The target is an archaeal AsnC/Lrp ligand binding domain-containing transcription regulator.

Target sequence: MKKCKGMRAVILLRCSPGKYRKVAREIKNLSEDILVFPILGRWDVFVKTKIDNLNELREILGKIMKIGSIEESETLIEMEV

Starting antibody Fv, numbered sequentially along each chain: VH: QVQLVQSGAEVKKPGSSVKVSCKASGGTFSRAFISWVRQAPGQGLEWMGWIDPSFGDTNYAQKFQGRVIITADESSNTAYMELNSLKSEDTAVYYCAKIPYSLLLSSPSKNDRNQAIWGQGTMVTVSS VL: DIVLTQTPLSLPVSLGDQASISCRSSQSLLRSEGFNSLHWYLQKPGQSPKLLIYKASNRDSGVPDRFSGSGSGTDFTLKISRVEAEDLGVYFCSQMDEDERTTFGAGTKLELK

Modelled complex:
Amino acid sequence: MKKCKGMRAVILLRCSPGKYRKVAREIKNLSEDILVFPILGRWDVFVKTKIDNLNELREILGKIMKIGSIEESETLIEMEV
Amino acid sequence: QVQLVQSGAEVKKPGSSVKVSCKASGGTFSRAFISWVRQAPGQGLEWMGWIDPSFGDTNYAQKFQGRVIITADESSNTAYMELNSLKSEDTAVYYCAKIPYSLLLSSPSKNDRNQAIWGQGTMVTVSS
Amino acid sequence: DIVLTQTPLSLPVSLGDQASISCRSSQSLLRSEGFNSLHWYLQKPGQSPKLLIYKASNRDSGVPDRFSGSGSGTDFTLKISRVEAEDLGVYFCSQMDEDERTTFGAGTKLELK
């Protein structure tokens, strides 16, 4: 069923060794509404948030990328269907 | 204002266990560690361990590893510390403390008033 | 474990005196994030500890400006510019390492002469 409000964005992060818990906490501290948890595999931290526009996504990404110990990120945006 | 309310005083025999509760009122445990610290009569503060309720992970001081279990129930905003195989040396006041992420992180918190807040303490007396 | 050594262990004062308490760490407390993870608490008689200074130099909300913290790395100082009766009690420094494991100094008892 198509959502009526906001788009969801997923941000996948690869972190420096041993730093994924600290990164997850930093992201959780940005907002209680952000879903964040560590994951196994190629990526270390999963982030999901709702956005109203791409400028909001850029602001969230900017805050996340200022957190130290992030080596790589990939952003996926919910497709409008 | 967040307050931490701990369970009441306990008298225990050596070899038994104690489980102390710590309930947050006026707020949640979100974005914080719950840390447990004890103080023997006339002595200093001794850290026992923490739990991060948001992620469920724990870390224990080496001295208590194997004897302490720290848990949290987010639905009831309550954390617990269980200390097993009690000895007379475990006689102390046991405190829980909410340690906000802002004390742990480089980023300024959007809420600079999130302070470390301590419970009132729970006296546990271990005597034969 | 990181050891915190406080000096002095007992600090007798008269009201109105300046007081200075030292906390020395066995390892640098400067985190990779660029702050010193050193905090100061006051425990008044019969009370729980209360946060005074966090991250070496930041006063907690409601803490009077006569309290100041300074230092970096391994050497830290808490100063009280003019001691008042409400300042009496035991002062603890505390640190949290990169895994948030915590240790405390032994405490400094601020008491009247």

All structures and outcomes here were predicted by computation, and none was tested by experiment.

The heavy D52W variant was predicted to bind the target far worse than the starting design. Heavy Asp52, in CDR-H2, had formed a salt bridge with Arg25 on a target helix. With tryptophan there, no reliable binding mode emerged. A large, neutral indole presumably could neither balance the arginine's charge nor fit the space left by aspartate.

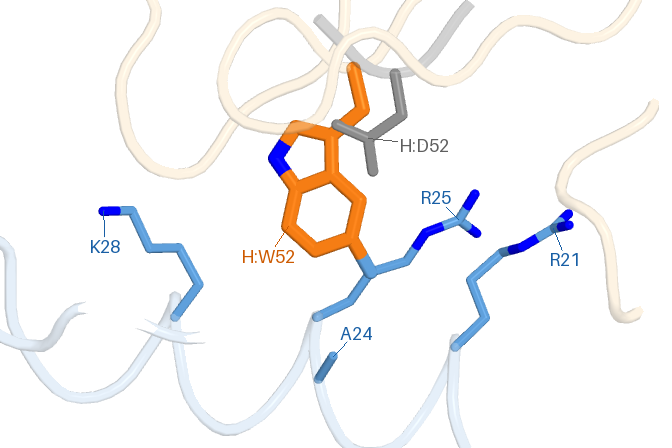
Heavy D52W near target Arg21, Ala24, Arg25 and Lys28, with the old side chain gray, the new one orange and the target's residues blue. The close-ups each come from a single predicted structure, whose polar contacts are dashed; the discussion ignores those that don't recur across predictions.

Predicted affinity was reduced after heavy F55L/S106L and light D99F. Heavy Phe55 had lain against target Ala24, Arg25, Val36 and Pro38, spanning helix and strand, whereas leucine reached only Ala24. Heavy Ser106 had merely grazed target Glu26, and its replacement made no lasting contact, nor did either residue at light 99. The shrunken hydrophobic contact was a plausible cause, although light Glu98 also lost its salt bridge to target Lys22.

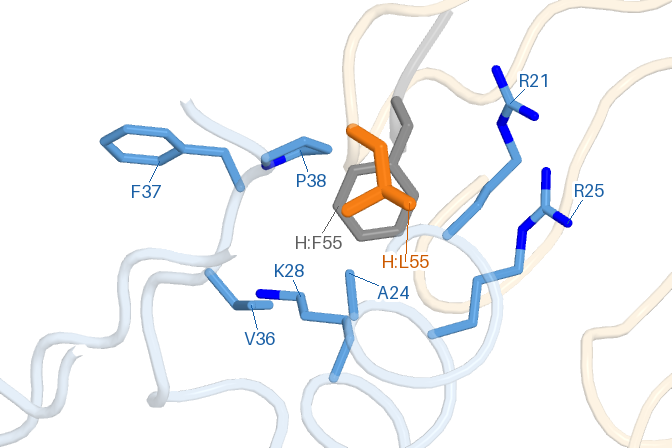
Heavy F55L beside target Ala24, Arg25, Val36, Pro38 and their neighbours.

With heavy D57Y in place, the target was engaged less well in the prediction than by the running best, still the starting design. Heavy Asp57 had paired with both Arg21 and Arg25 of the target. Tyrosine instead rested against Arg21 and Pro38, and heavy Phe33 lost contact with Arg25. Light Glu100 picked up a salt bridge to Arg25, but the new contacts apparently did not replace a carboxylate serving both arginines.

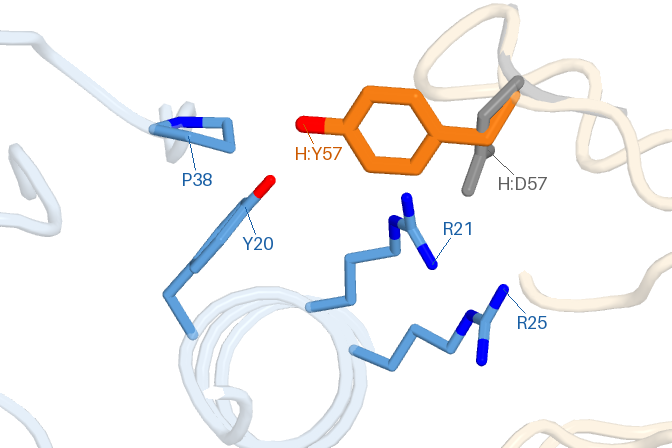
Heavy D57Y with target Tyr20, Arg21, Arg25 and Pro38.

For light E33T/E98N/E100Q, the model expected binding to fall steeply. Light Glu98, in CDR-L3, had formed a salt bridge with target Lys22, while light Glu33 and Glu100 lay at that lysine's fringe. The variant could not be placed on the target with confidence. The result suggested that this basic patch needed negative charge nearby, without showing which glutamate mattered most.

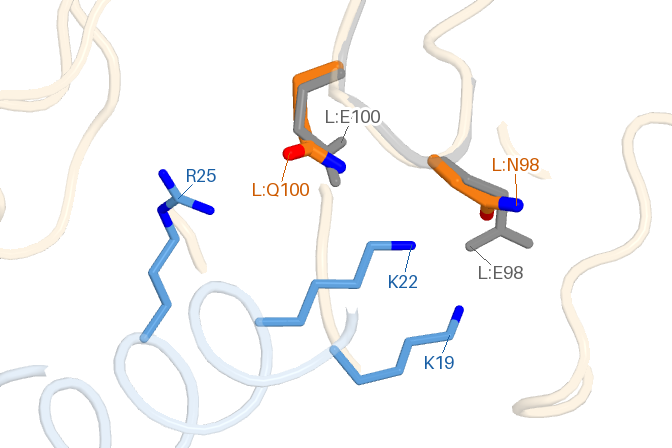
Light E98N/E100Q laid onto the earlier design's pose, near target Lys19, Lys22 and Arg25.

The light E98D variant was predicted to bind about as well as the running best and was not kept. The shorter residue gave up the salt bridge to target Lys22 and hydrogen-bonded to it through its own backbone, while light Glu100 took over the ion pair. Neighbouring acids on this loop thus seemed able to stand in for one another.

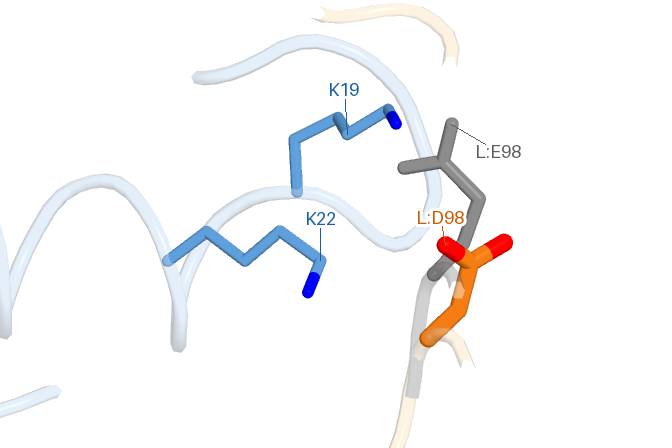
Light E98D with target Lys19 and Lys22.

Computed affinity after heavy L105E was reduced. Heavy Leu105, in CDR-H3, had nestled against target Glu26 and Asn29. Glutamate offered a hydrogen bond to Asn29 but lost that packing. It probably also suffered from bringing a negative charge close to Glu26, an acidic spot on an otherwise largely basic helix.

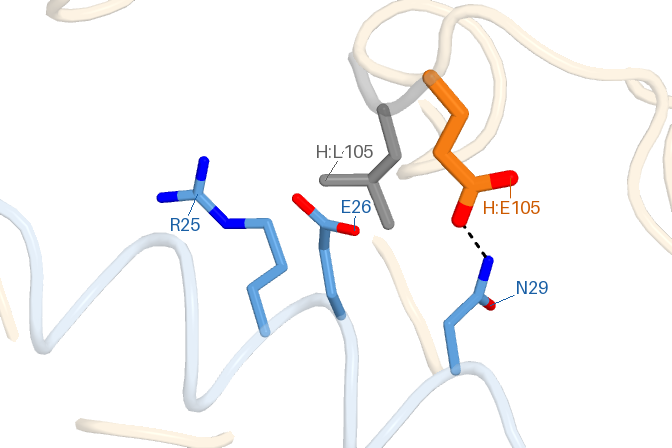
Heavy L105E with target Arg25, Glu26 and Asn29.

With heavy S30R/Y101W/S107A in place, modelled binding was weaker than for the running best. Heavy Arg30 formed a salt bridge with target Glu32, which serine had only brushed, but adjacent heavy Arg31 lost its hold on target Lys28 and Asn29. Tryptophan at heavy 101 kept the tyrosine's contacts with target Arg25 and Lys28 but not Asn29. Alanine at heavy 107 surrendered the hydrogen bond to target Glu26 and made a backbone one to Asn29. The losses may together have outweighed the new ion pair.

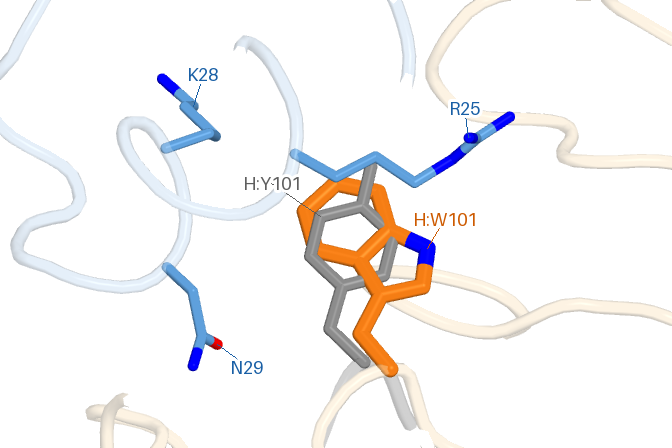
Heavy Y101W with target Arg25, Lys28 and Asn29.

For heavy R31N/F55P and light R31D, the model expected a large fall in binding, and it found no dependable pose. Heavy Arg31, in CDR-H1, had lain along target Lys28, Asn29 and Glu32, hydrogen-bonding to the Asn29 backbone and pairing with Glu32. Asparagine lacked its reach and charge, and proline lacked the broad face of heavy Phe55. The light mutation removed a positive charge near target Lys22, but any benefit was probably swamped.

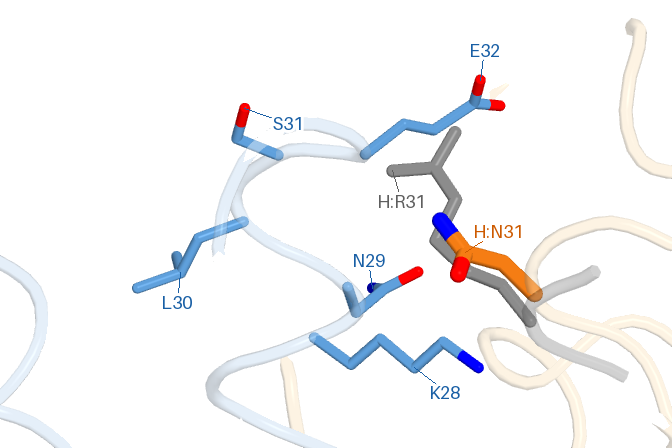
Heavy R31N with target Lys28, Asn29, Leu30, Ser31 and Glu32.

The variant carrying heavy S107T/K110D and light R31Q was predicted to bind better and became the running best. Heavy Thr107 kept the serine's hydrogen bond to target Glu26, added backbone hydrogen bonds to Glu26 and Asn29, and touched Leu30, as might suit a hydroxyl with a methyl beside it. Heavy Asp110 approached target Asn29, Leu30 and Ser31, where lysine had made no lasting contact. Light Gln31 removed the like charge facing target Lys22, although light Glu98 exchanged its salt bridge there for a hydrogen bond to the lysine's backbone. Any of the three mutations could have contributed.

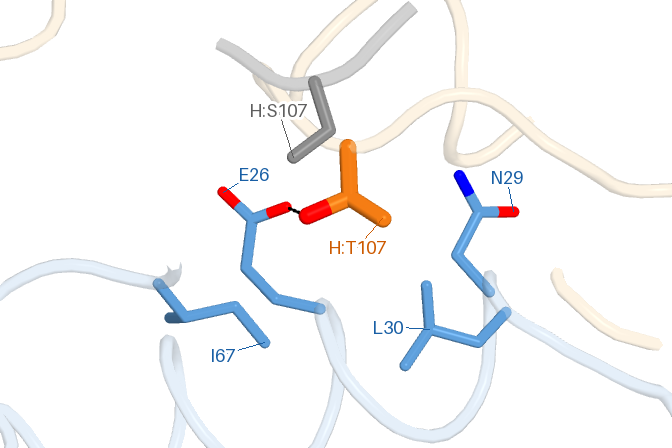
Heavy S107T with target Glu26, Asn29, Leu30 and Ile67.

Affinity after heavy D57N/S102R/D110S was predicted to be reduced. Asparagine at heavy 57 turned the salt bridge with target Arg25 into a hydrogen bond. Arginine at heavy 102 lost the serine's hydrogen bond to target Asn29, and heavy Ser110 lost the aspartate's light touch on the target. Every mutation made the binder more positive, which probably suited this basic surface poorly, despite new light-chain salt bridges to target Lys19 and Lys22.

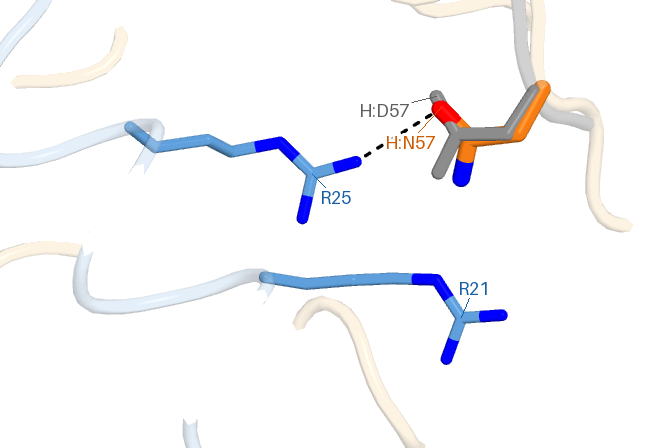
Heavy D57N with target Arg21 and Arg25.

With heavy F55I in place, the target was expected to be engaged worse than by the running best. Isoleucine still reached target Ala24, Arg25, Val36 and Pro38 but missed Lys28, which the phenylalanine now touched. Heavy Tyr101 also lost contact with target Asn29, and heavy Ser106 its backbone hydrogen bond to target Glu26. This lone mutation suggested that hydrophobicity was not enough, and that a flat ring covered the patch better than a branched chain.

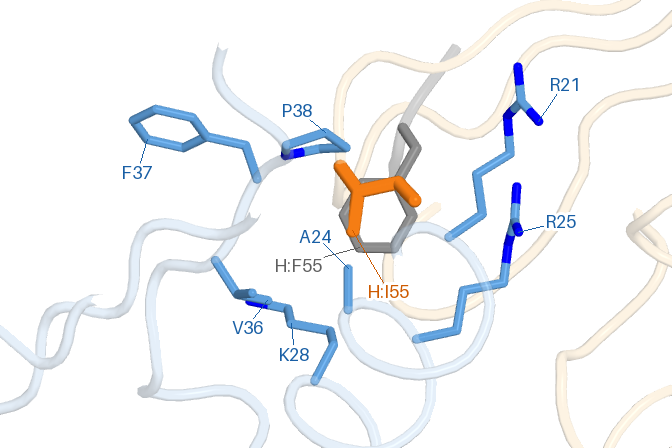
Heavy F55I with target Ala24, Arg25, Lys28, Val36, Pro38 and their neighbours.

For heavy L103V, the model expected binding to rise, and the mutation was carried forward. Neither leucine nor valine at this CDR-H3 position held any steady contact with the target. Elsewhere, heavy Arg31 shifted from packing on target Asn29 to touching Ser31 and hydrogen-bonding to the Lys28 backbone, and heavy Asp57 settled against target Arg21. An effect on loop shape was possible, but the contacts did not explain the gain.

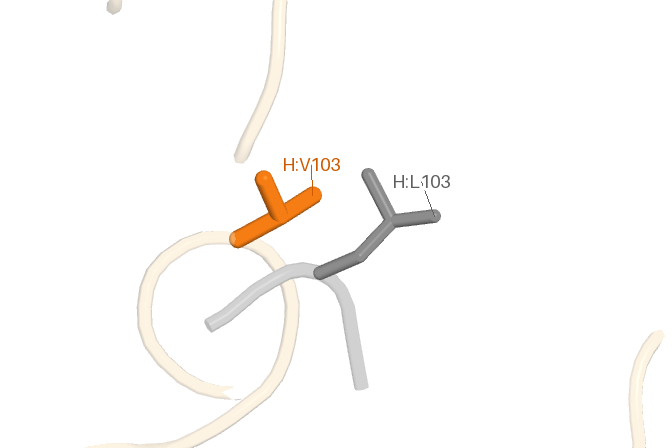
Heavy L103V, with no target residue close enough to be drawn.

The heavy Y101M/P108I/D110A variant was predicted to bind far worse. Methionine kept the tyrosine's contacts with target Arg25 and Asn29 but lost Lys28. Heavy Pro108 had rested on target Leu30 and Lys63, whereas isoleucine only skimmed Lys66. In the running best, heavy Asp110 now packed against target Leu30 and Ser31 and hydrogen-bonded to Ser31 and the backbones of Leu30 and Glu32, and alanine retained none of this. CDR-H3 appeared to have lost its grip on the end of the target helix.

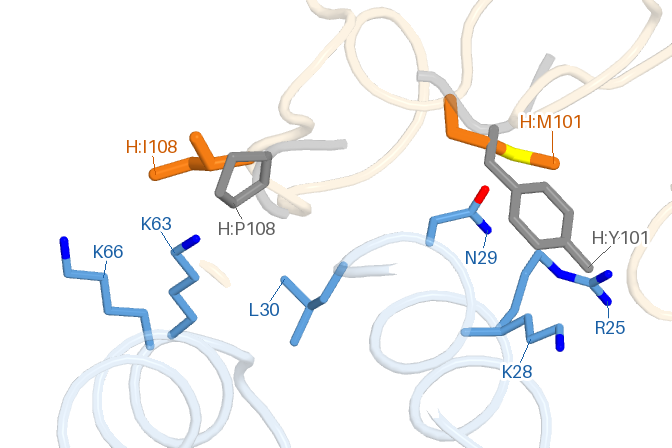
Heavy Y101M/P108I with target Arg25, Lys28, Asn29, Leu30, Lys63 and Lys66.

Predicted affinity was greatly reduced after heavy D52E and light D99L/E100A. Glutamate at heavy 52 preserved both the packing and the salt bridge with target Arg25. Light Ala100 lost the glutamate's bridge to that arginine, and light Leu99 lost a marginal contact with target Lys19. Heavy Phe55 also parted from target Lys28, and heavy Asp57 stopped packing on target Arg21. The longer acid may have displaced CDR-H2, or the loss of negative charge from CDR-L3 may have been responsible.

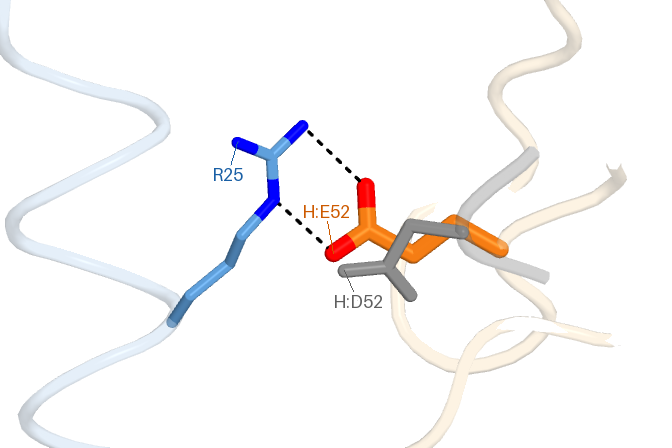
Heavy D52E with target Arg25.

With heavy S54N and light E33D/D99G in place, the target was predicted to be engaged better, and this variant became the running best. Heavy Asn54 reached target Lys28, which serine had not. Light Asp33 lost the glutamate's hydrogen bond to the target Gly68 backbone and remained near the like charge of Glu26, while light Gly99 just brushed target Arg25. Light Glu98 now lay against target Lys22 and Arg25, although its salt bridge to Lys22 and that of light Glu100 to Arg25 were lost. Added packing may have compensated, but no mutation could be singled out.

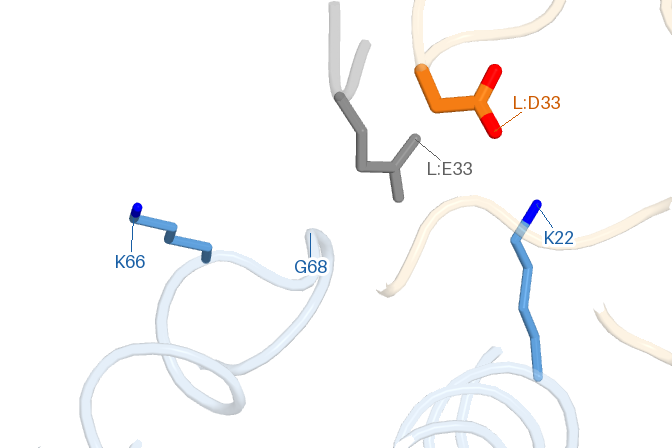
Light E33D with target Lys22, Lys66 and Gly68.

For heavy D52S/S106W/D110R, the model expected binding to fall sharply, and no trustworthy pose resulted. Serine could not supply the salt bridge from heavy 52 to target Arg25. Tryptophan put bulk where heavy Ser106 had hydrogen-bonded to target Glu26 through side chain and backbone. Arginine reversed the charge where heavy Asp110 had fitted against target Leu30 and Ser31. Each was a plausible contributor.

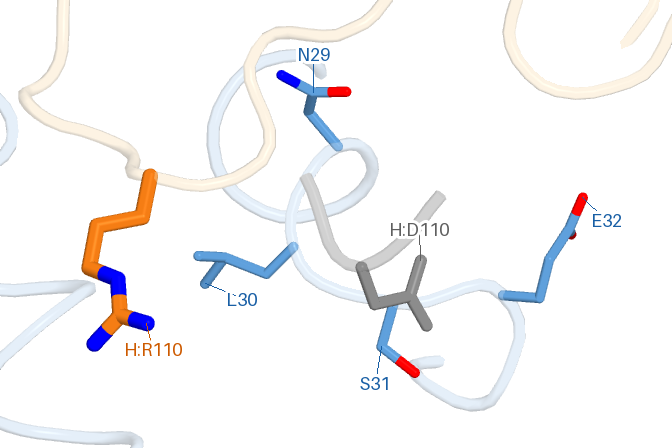
Heavy D110R laid onto the earlier design's pose, near target Asn29, Leu30, Ser31 and Glu32.

The best design overall carried heavy S54N/L103V/S107T/K110D and light R31Q/E33D/D99G. It was predicted to bind far better than the starting design, with a confidently modelled interface.

Final sequence: VH: QVQLVQSGAEVKKPGSSVKVSCKASGGTFSRAFISWVRQAPGQGLEWMGWIDPNFGDTNYAQKFQGRVIITADESSNTAYMELNSLKSEDTAVYYCAKIPYSVLLSTPSDNDRNQAIWGQGTMVTVSS VL: DIVLTQTPLSLPVSLGDQASISCRSSQSLLQSDGFNSLHWYLQKPGQSPKLLIYKASNRDSGVPDRFSGSGSGTDFTLKISRVEAEDLGVYFCSQMDEGERTTFGAGTKLELK

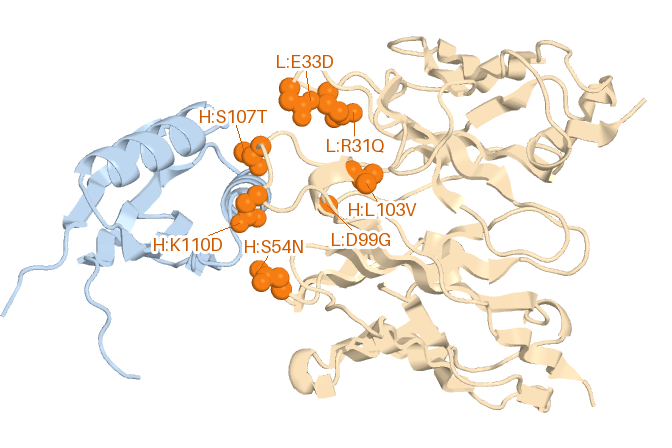
The final complex, with the target pale blue, the binder pale orange and the side chains that differ from the start as orange spheres.

The predictions favored a binder that surrounded target Arg25 with acids and aromatic rings. Aspartates at heavy 52 and 57 paired with it, the latter also with target Arg21, while heavy Phe33, Phe55 and Tyr101 packed against it. Phenylalanine at heavy 55 also covered target Ala24, Lys28 and Pro38. On the light chain, the favored arrangement was an acidic CDR-L3 facing target Lys22 and Arg25, with either acid tolerated at 98, and a neutral residue at 31.

Toward the end of the target helix, the favored designs used a long cation at heavy 31 for target Glu32, leucine at heavy 105 against target Glu26, and small hydroxyl residues at heavy 106 and 107 for hydrogen bonds to Glu26 and, from 107, Asn29. Heavy Pro108 and Asp110 held target Leu30, with Asp110 also reaching Ser31, and valine was preferred to leucine at heavy 103. The evidence for several of these came only from combined mutations. The predictions argued against replacing the CDR-H2 aspartates, trading the ring at heavy 55 for an aliphatic side chain, putting an acid at heavy 105, or stripping the light chain of its acids wholesale.